Reviewing an antibody Fv against a Nesterenkonia TIGR03085 family metal-binding protein

The target is a TIGR03085 family metal-binding protein from Nesterenkonia, and the sequence shown may be one domain of it: MESTAARERHSLATALSQVSPDAPTLCEGWAARDLALHIVTRDRRPDALLSTQLPLLSGLGRRRLAPLEALSYDELVDRVAEGPGRGSPSSRRVVNDLMNSAEFYIHTEDVLRAQPAYSPQQKRPISEALRRKLWNQSTKTFFALAARKQRHRLTYRAPGFGPVTLGRRADPPAHIEGDVEDLVLWASGREGAAEVQLTAD
The binder is an antibody Fv, with heavy chain HC and light chain LC, and it starts as: VH: QVQLQQPGAELVQPGTSVRLSCKASGYTSTGDEMHWVKQRPGQGLEWIGEIYPGDGKTNYNEKFKTKATLTVDKSSSTAYMQLSSLTSEDSAVYYCTREEEFEDGFNYWGQGTLVTVSA VL: DIQMTQSPASLSASVGETVTITCRASGNIDNRVAWYQQKQGKSPQLLVYNNDDLEDGVPSRFSGSESGTQYSLKINSLQPEDFGSYYCQHHNNVPLTFGSGTKLELK

Here is the predicted structure of the unmutated complex.
């Protein structure tokens, strides 16, 4: 039986395979190739990614990433579908549904919703199991972070879920409603692509 | 590792004010608030209020709103609580404690300051 | 304000017994509950956060659970070091109210 995260990884790989490497994504500054490279780097060289964030190791991190940056787009998409590989410590973390389902969903929508022909009527259906994973993962991550960034004590409401209130207790209250998947996109910084309704108290 | 240092005791006169300090070390998480908790001898815990170090905003338990004033000095990583118009009801141990972002629970506690208000 | 009604106020038990302490919230607190242990003369120590997550270093014999607005701390197979006072607390909204406490004593 394939995990929710593995199914969403395959959805991302499929979406990437259907666009050019230059196709836009909802990730500011990233075309489809950049997004694919990001996923492969996180899967296979998380050590190199961490190194680029440290002042003394940034040059080393860039050298360790050069082989991945040389891959063709088709090779990157294949590597997105494969994931980190069976013998890697990262493979155990990636197959854990709690770690990756929301990120793969978000990045799939980063590809799909960014295309010029996309309209809300083309929103893909998702399973109730994925919807529950998105909600549960987001209440500990994206929803809380978004409330802090918005400087609001936000109450999130979705049909069949919530409400959940996050953010600093000192910040002014507000409410946001929508389907779970749109709340997750909104909270992860994809506000323009998310169908949600935000109201201040 | 986060540590919260508090002075062990303060002996004070009724009608005066006292300022309790709580110095944080190893404290690096953004957005983490500092809380203060009162415990009278042999009694339970009472939440006094919270302060956000980033912008100094506060929330108080209404019971303590005129008694306690919370401030923070970011340059020294020190939170303060001033207790005003002291009476014997204010004799207690006062703890500073920290709530981590995304976790509902105080996971780091100072050792507490025993405030004794003597006649 | 949300009240946390904690029971029992005191409890005598023997090493090896299983005990349960409860807190009832006067309104919805969305499972935003913490449990603390306090030994005499010491600061409280966090046992459980987010209702059912164990703090690092806390033995697995401690567990939290809920049913509606009632929250429980269960201690399986009591050890000598488990005797002391226990408090619940909610984190849903200001004020962050504690329960009145439960003193767990050796029988």

The site discussed here combines a helical stretch from Thr139 to Arg148, strand residues Arg153 and Val164 to Leu166, and loop residues including Arg151, Pro163 and Gly167 to Ala170. It is strongly basic, with Lys140 and five arginines (148, 151, 153, 168, 169), but it also has greasy patches at Ala144, Leu145, Val164 and Leu166. Every structure and every rise, fall or tie in binding described below is a computational estimate, not a measurement. Numbering runs sequentially along each chain as shown, not by an antibody scheme. The starting design has no reliably modelled placement on the target, so its contacts cannot be read.

The first mutant carries HC Glu33Tyr, HC Glu50Tyr and HC Glu99Thr, one edit in each heavy-chain CDR. Binding of this binder to the target, given these edits, is predicted to drop, and the starting sequence remains the working design. Together the edits remove three negative charges. That plausibly costs attraction to a basic surface, but neither version has a trustworthy placement, so no contact can confirm it or divide the blame.

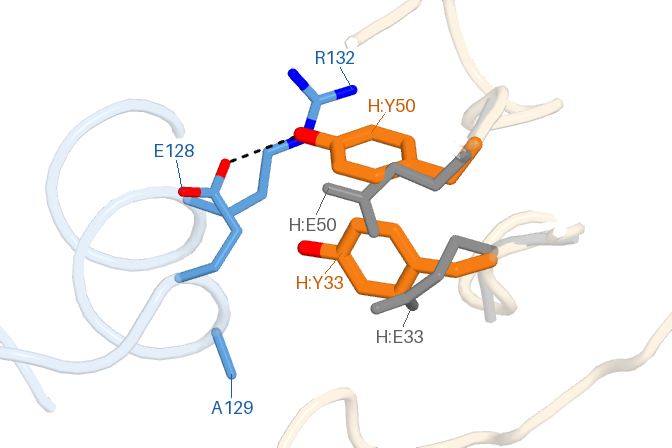
HC Glu33Tyr and HC Glu50Tyr, old side chains gray and new ones orange, with target residues Glu128, Ala129 and Arg132 in blue and the old binder laid onto the new pose. Only one of the repeated predictions is pictured each time, with dashes for its possible hydrogen bonds; the text follows the consensus of the predictions, so the two can differ.

The next mutant combines HC Tyr52Ile in CDR2, LC Arg32Tyr in CDR1 and LC Val94Gln in CDR3. Modelled against the target, the variant shows a loss in affinity, and the working design stays as it was. The edits exchange an aromatic residue for an aliphatic one, a positive charge for a neutral ring, and a greasy side chain for a polar one. With no dependable placement before or after, the contacts do not say which exchange matters.

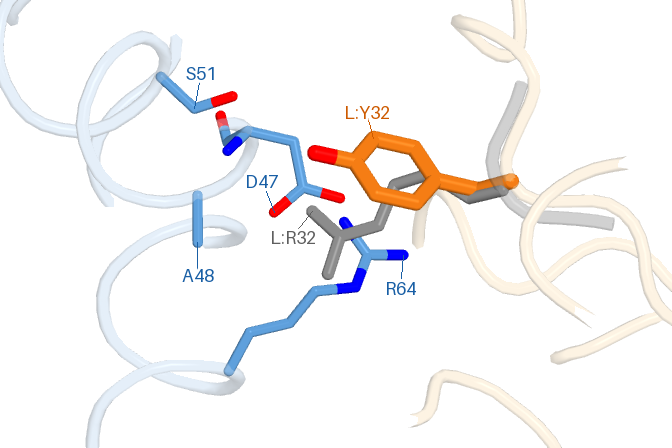
LC Arg32Tyr, with target residues Asp47, Ala48, Ser51 and Arg64 and the old binder laid onto the new pose.

HC Gly31Glu and LC Asp30Ser, both in CDR1 loops, come together in the next mutant. The pair probably improves binding, by a plain margin in the prediction, and both edits are carried into the working design. The model now settles into a readable placement. The backbone of HC Glu31 hydrogen-bonds to Arg148 of the target, while LC Ser30 only grazes Pro163. Adding an acid on one chain and removing one from the other leaves the total charge unchanged, so where the charge sits may matter, though the two effects cannot be separated.

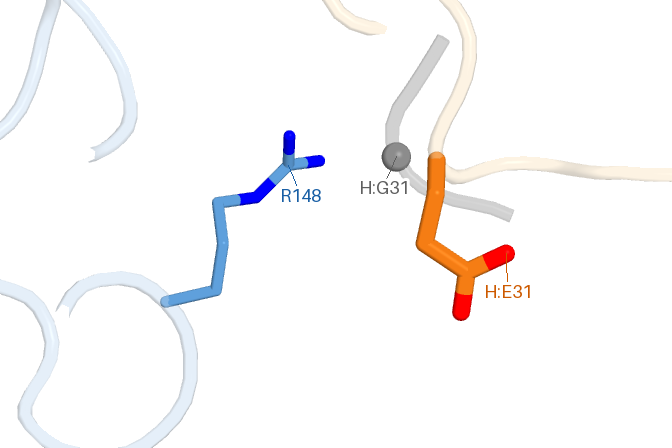
HC Gly31Glu beside target residue Arg148.

Next come HC Asp55Gln and HC Asn59Asp in CDR2, with HC Phe102Trp in CDR3. Following these edits, predicted binding to the target is greatly reduced, and none is kept. In the working design, HC Asp55 forms a salt bridge with Arg168, HC Asn59 lightly touches Arg169 and Ala170, and HC Phe102 lies against Ala144 and Leu145. The mutant has no reliable placement. Neutral glutamine cannot replace the salt bridge, which is a likely part of the loss, but the three edits share the result.

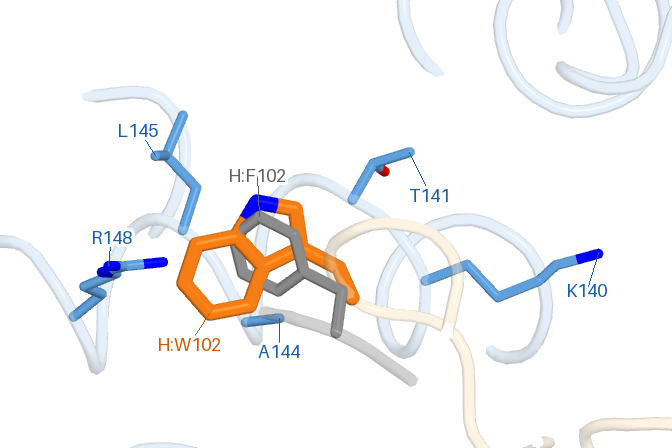
HC Phe102Trp, with target residues Lys140, Thr141, Ala144, Leu145 and Arg148.

The following mutant pairs HC Tyr52His with HC Asp55Phe, both in CDR2. Put simply, these edits are expected to make the binder stick to the target far less tightly, and the working design is unchanged. HC Tyr52 covers Arg168 and Ala170 and its side chain hydrogen-bonds to the backbone of Arg169, next to the salt bridge from HC Asp55 to Arg168. Histidine is smaller than tyrosine, and phenylalanine has no charge to offer an arginine, so both anchors are probably weakened. The prediction does not apportion the loss.

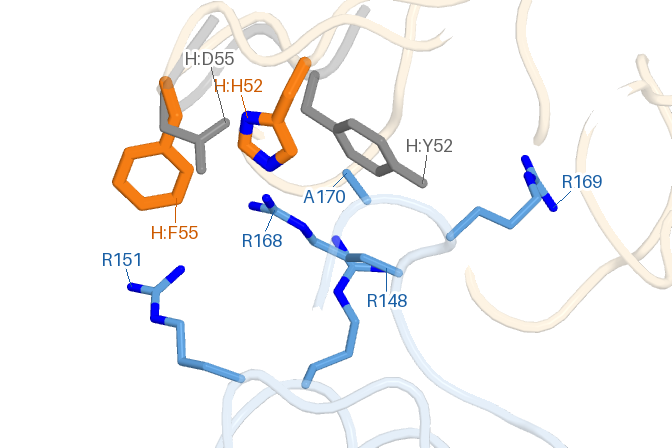
HC Tyr52His and HC Asp55Phe laid onto the earlier design's pose, with target residues Arg148, Arg151, Arg168, Arg169 and Ala170.

HC Tyr52Asp then stands alone. Binding of this binder to the target, given this one edit, is predicted to drop sharply, so the tyrosine stays. The contacts at stake are the same: cover over Arg168 and Ala170, and the hydrogen bond to the backbone of Arg169. Aspartate brings a negative charge close to arginines, yet that does not rescue the design. The likely reason is that a small acid cannot supply the tyrosine's broad aromatic surface.

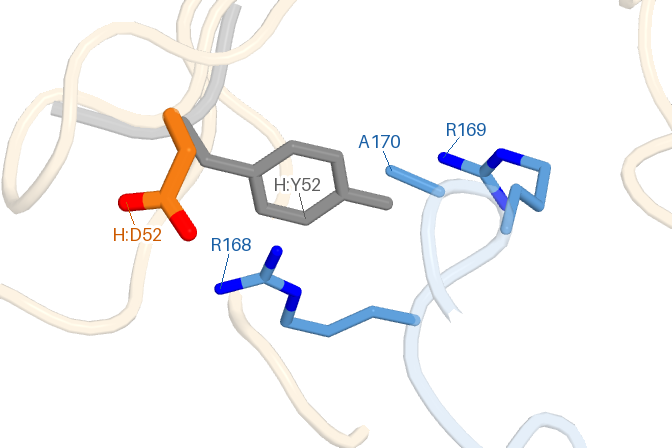
HC Tyr52Asp laid onto the earlier design's pose, with target residues Arg168, Arg169 and Ala170.

HC Glu31Gly and HC Glu101Asp are tried together, in CDR1 and CDR3. The variant, modelled against the target, shows a plain loss in affinity, and both glutamates remain. HC Glu31 contacts Arg148 through its backbone, while HC Glu101 lies against the same arginine and forms a salt bridge with it. Aspartate keeps the charge but is shorter, and glycine removes the other acid altogether, so weaker engagement of Arg148 is a reasonable inference. The split between the two is unknown.

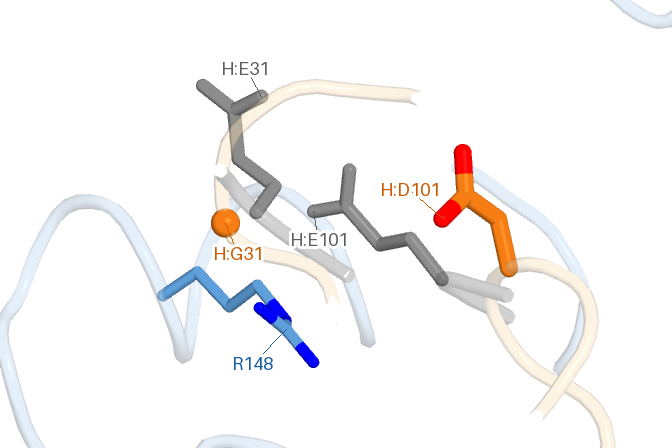
HC Glu31Gly and HC Glu101Asp near target residue Arg148.

LC Asn31Leu, in CDR1, is the only edit in the next mutant. It probably impairs binding, again by a plain margin in the prediction, and asparagine is retained. Neither residue makes a lasting contact with the target, so the contacts leave the loss unexplained.

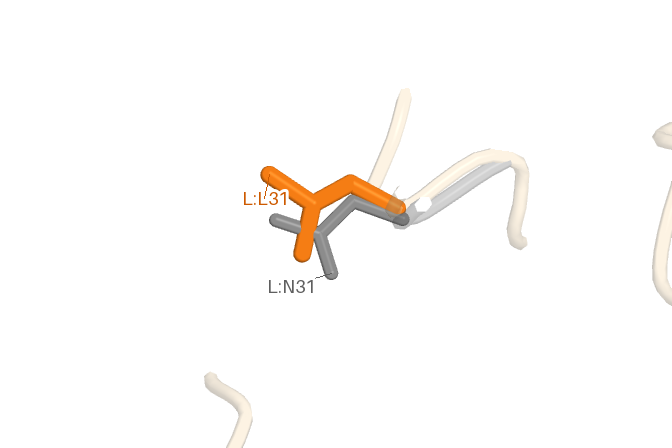
LC Asn31Leu, with the old binder laid onto the new pose and no target residue close enough to be drawn.

LC Asn93Ser, in CDR3, is also tested alone. Following it, predicted binding to the target is essentially unaltered, and the working design keeps asparagine. LC Asn93 makes only marginal contact with Arg169, and serine makes none that lasts. Exchanging one small polar residue for another at the edge of the interface would be expected to matter little.

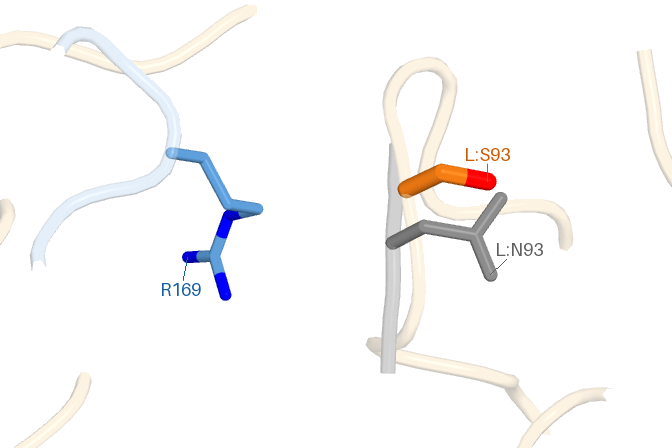
LC Asn93Ser near target residue Arg169.

HC Glu33Tyr returns, now with HC Asp55Asn and LC Arg32Ser. Put simply, this trio is expected to make the binder stick to the target much less tightly, and it is not adopted. HC Glu33 and HC Asp55 form salt bridges with Arg169 and Arg168. LC Arg32 hydrogen-bonds through its side chain to the backbone of Thr165, although it also sits near the like-charged Arg153. Losing two acids that face arginines is the likeliest cost, but the serine edit may contribute.

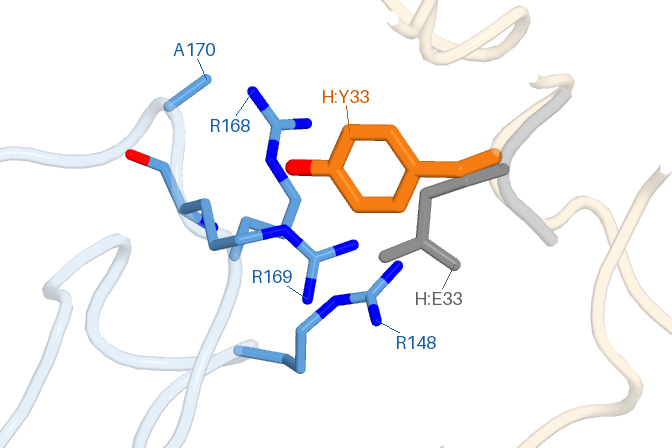
HC Glu33Tyr laid onto the earlier design's pose, with target residues Arg148, Arg168, Arg169 and Ala170.

HC Tyr52Asn is another single edit. Binding of this binder to the target, given this edit, is predicted to drop by a large margin, and tyrosine stays in the working design. Asparagine can hydrogen-bond, but it is small and has no ring. Since polarity alone does not preserve binding here, the tyrosine's cover over Arg168 and Ala170 probably matters as well as its bond to the backbone of Arg169.

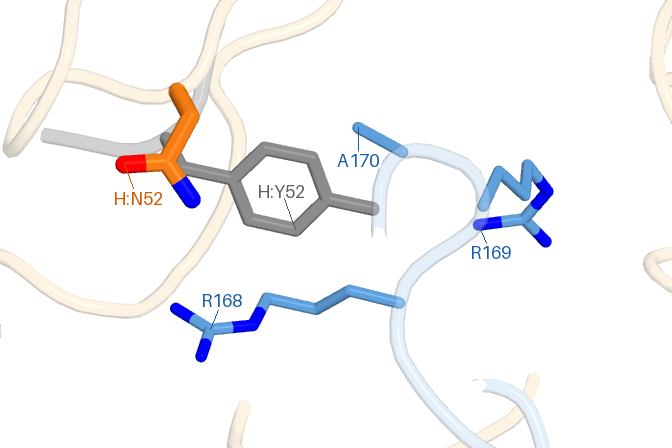
HC Tyr52Asn, with target residues Arg168, Arg169 and Ala170.

HC Phe102Ala, in CDR3, is next, also alone. Modelled against the target, the variant shows a large gain in affinity, and alanine enters the working design. The phenylalanine's contact with Ala144 and Leu145 gives way to a smaller one between alanine and Arg148, and the salt bridge from HC Glu101 to Arg148 disappears. In exchange, LC Arg32 lies against Leu166 and LC Asp52 forms a salt bridge with Lys140. The smaller side chain may relieve crowding and let the light chain engage better.

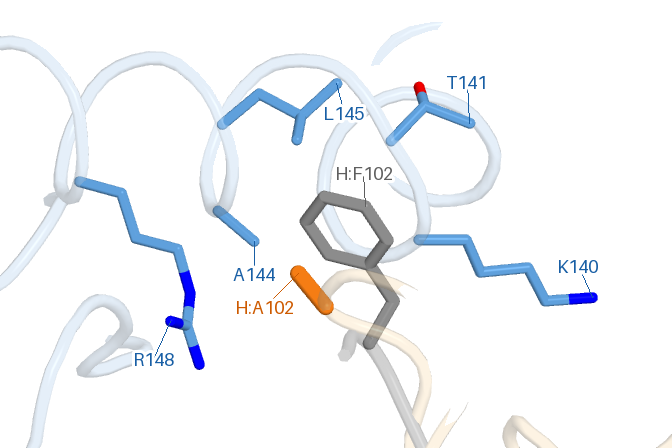
HC Phe102Ala, with target residues Lys140, Thr141, Ala144, Leu145 and Arg148.

The reverse edit, HC Ala102Phe, is then combined with HC Asn107Asp and LC Asn31Leu. Together they probably impair binding, and severely in the prediction, so alanine stays. Phenylalanine regains Ala144 and Leu145 and also touches Arg148, and the HC Glu101 salt bridge returns, but LC Arg32 loses its contact with Leu166. Positions HC 107 and LC 31 make no lasting contact in either version. The result is consistent with a bulky residue at HC 102 being costly, though the other edits may add to the loss.

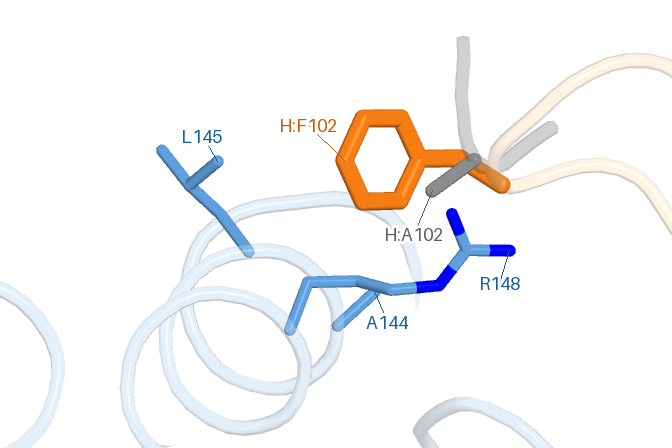
HC Ala102Phe, with target residues Ala144, Leu145 and Arg148.

LC Asp52Ala, in CDR2, is tested by itself. Following it, predicted binding to the target is greatly reduced, and aspartate is kept. LC Asp52 forms a salt bridge with Lys140, which uncharged alanine cannot make. Loss of that charge pairing is the simplest explanation.

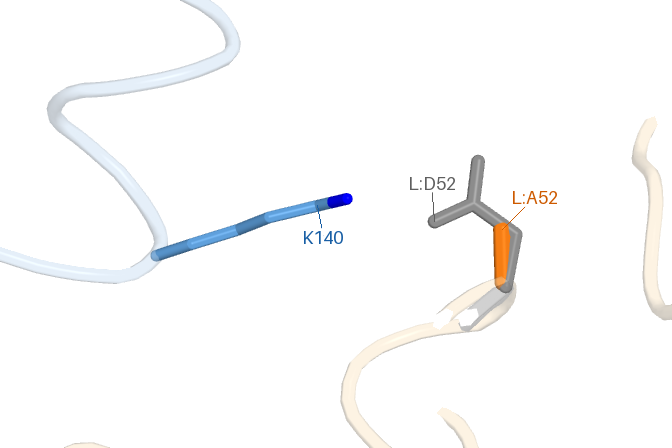
LC Asp52Ala laid onto the earlier design's pose, beside target residue Lys140.

HC Asp104Tyr, LC Ile29Val and LC Asn51Val are introduced together. Put simply, they are expected to make the binder stick to the target more tightly, by a plain margin, and all three join the working design. HC Tyr104 brushes Lys140 and Thr141, where the aspartate had no lasting contact; neither light-chain edit gains one. Nearby, HC Glu103 now lies against Ala144 and forms a salt bridge with Arg148, and the backbone of HC Glu101 hydrogen-bonds to Arg148. LC Arg32 moves out of its uneasy proximity to Arg153 but gives up its bond to the backbone of Thr165. A better-placed CDR3 is a plausible source of the gain, but no single edit can claim it.

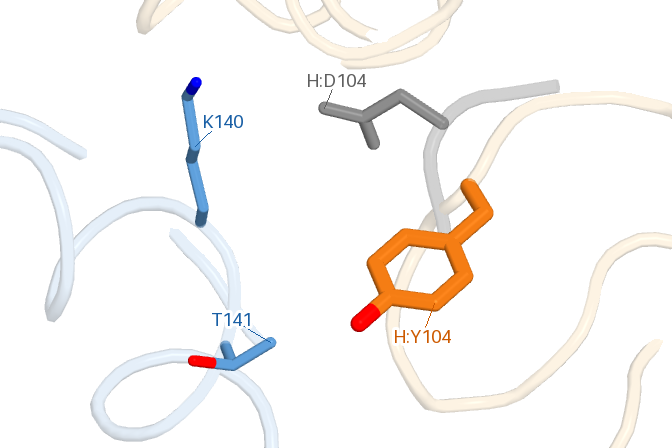
HC Asp104Tyr, with target residues Lys140 and Thr141.

HC Glu101Lys and LC Ser30Phe form the next mutant. Binding of this binder to the target, given both edits, is predicted to drop by a large margin, and neither is kept. HC Lys101 retains the backbone bond to Arg148 but loses the side chain's packing on Leu145 and Arg148. LC Ser30 had rested on Val164 and bonded to the backbone of Thr165; phenylalanine shifts to Pro163. HC Glu103 also loses its salt bridge with Arg148. Placing a lysine near an arginine is probably unfavorable, but the serine edit may share the blame.

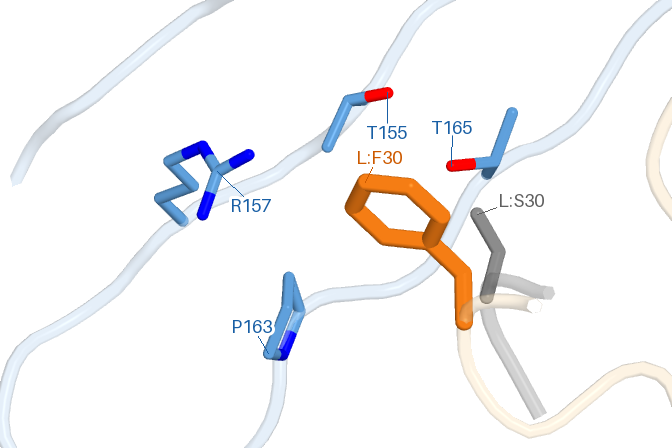
LC Ser30Phe, with target residues Thr155, Arg157, Pro163 and Thr165 and the old binder laid onto the new pose.

The best design overall is therefore the one carrying HC Gly31Glu, HC Phe102Ala, HC Asp104Tyr, LC Ile29Val, LC Asp30Ser and LC Asn51Val, predicted to bind far better than the start: VH: QVQLQQPGAELVQPGTSVRLSCKASGYTSTEDEMHWVKQRPGQGLEWIGEIYPGDGKTNYNEKFKTKATLTVDKSSSTAYMQLSSLTSEDSAVYYCTREEEAEYGFNYWGQGTLVTVSA VL: DIQMTQSPASLSASVGETVTITCRASGNVSNRVAWYQQKQGKSPQLLVYNVDDLEDGVPSRFSGSESGTQYSLKINSLQPEDFGSYYCQHHNNVPLTFGSGTKLELK

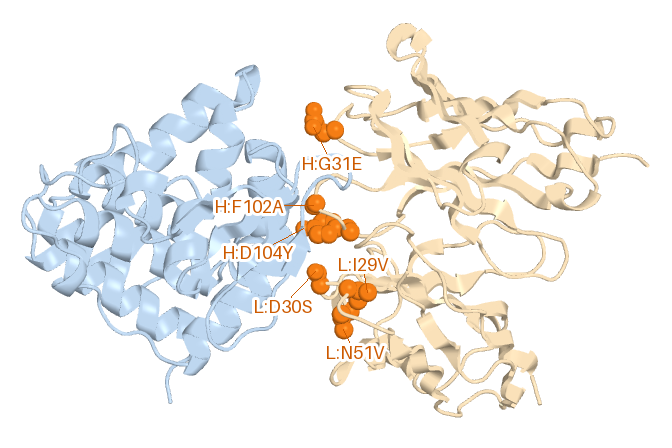
The whole final complex, target pale blue and binder pale orange, with the side chains that differ from the start shown as orange spheres.

What this target appears to want is acid set against its arginines and lysine. In the final model, HC Glu31, Glu33, Glu50, Asp55, Glu99 and Glu103 form salt bridges across Arg148, Arg151, Arg168 and Arg169, while LC Asp52 and Asp53 hold Lys140. The predictions favor keeping these acids. The evidence is clearest for LC Asp52, whose loss is tested alone; at HC 33 and 55 every replacement does badly, but always alongside other edits. HC 52 calls for tyrosine, since aspartate and asparagine each fail alone, and isoleucine and histidine fail in company. HC 102 favors small alanine over bulky phenylalanine, and tryptophan also does poorly within a group. At HC 101, glutamate looks safer than aspartate or lysine, though neither is tested alone. On the light chain, small polar serine at 30 suits the edge near Val164 and Thr165, again without an isolated test, and asparagine at 31 is better left in place for reasons the contacts do not show. LC 93 tolerates serine. The predictions advise against stripping acids, adding positive charge near Arg148, or crowding HC 102.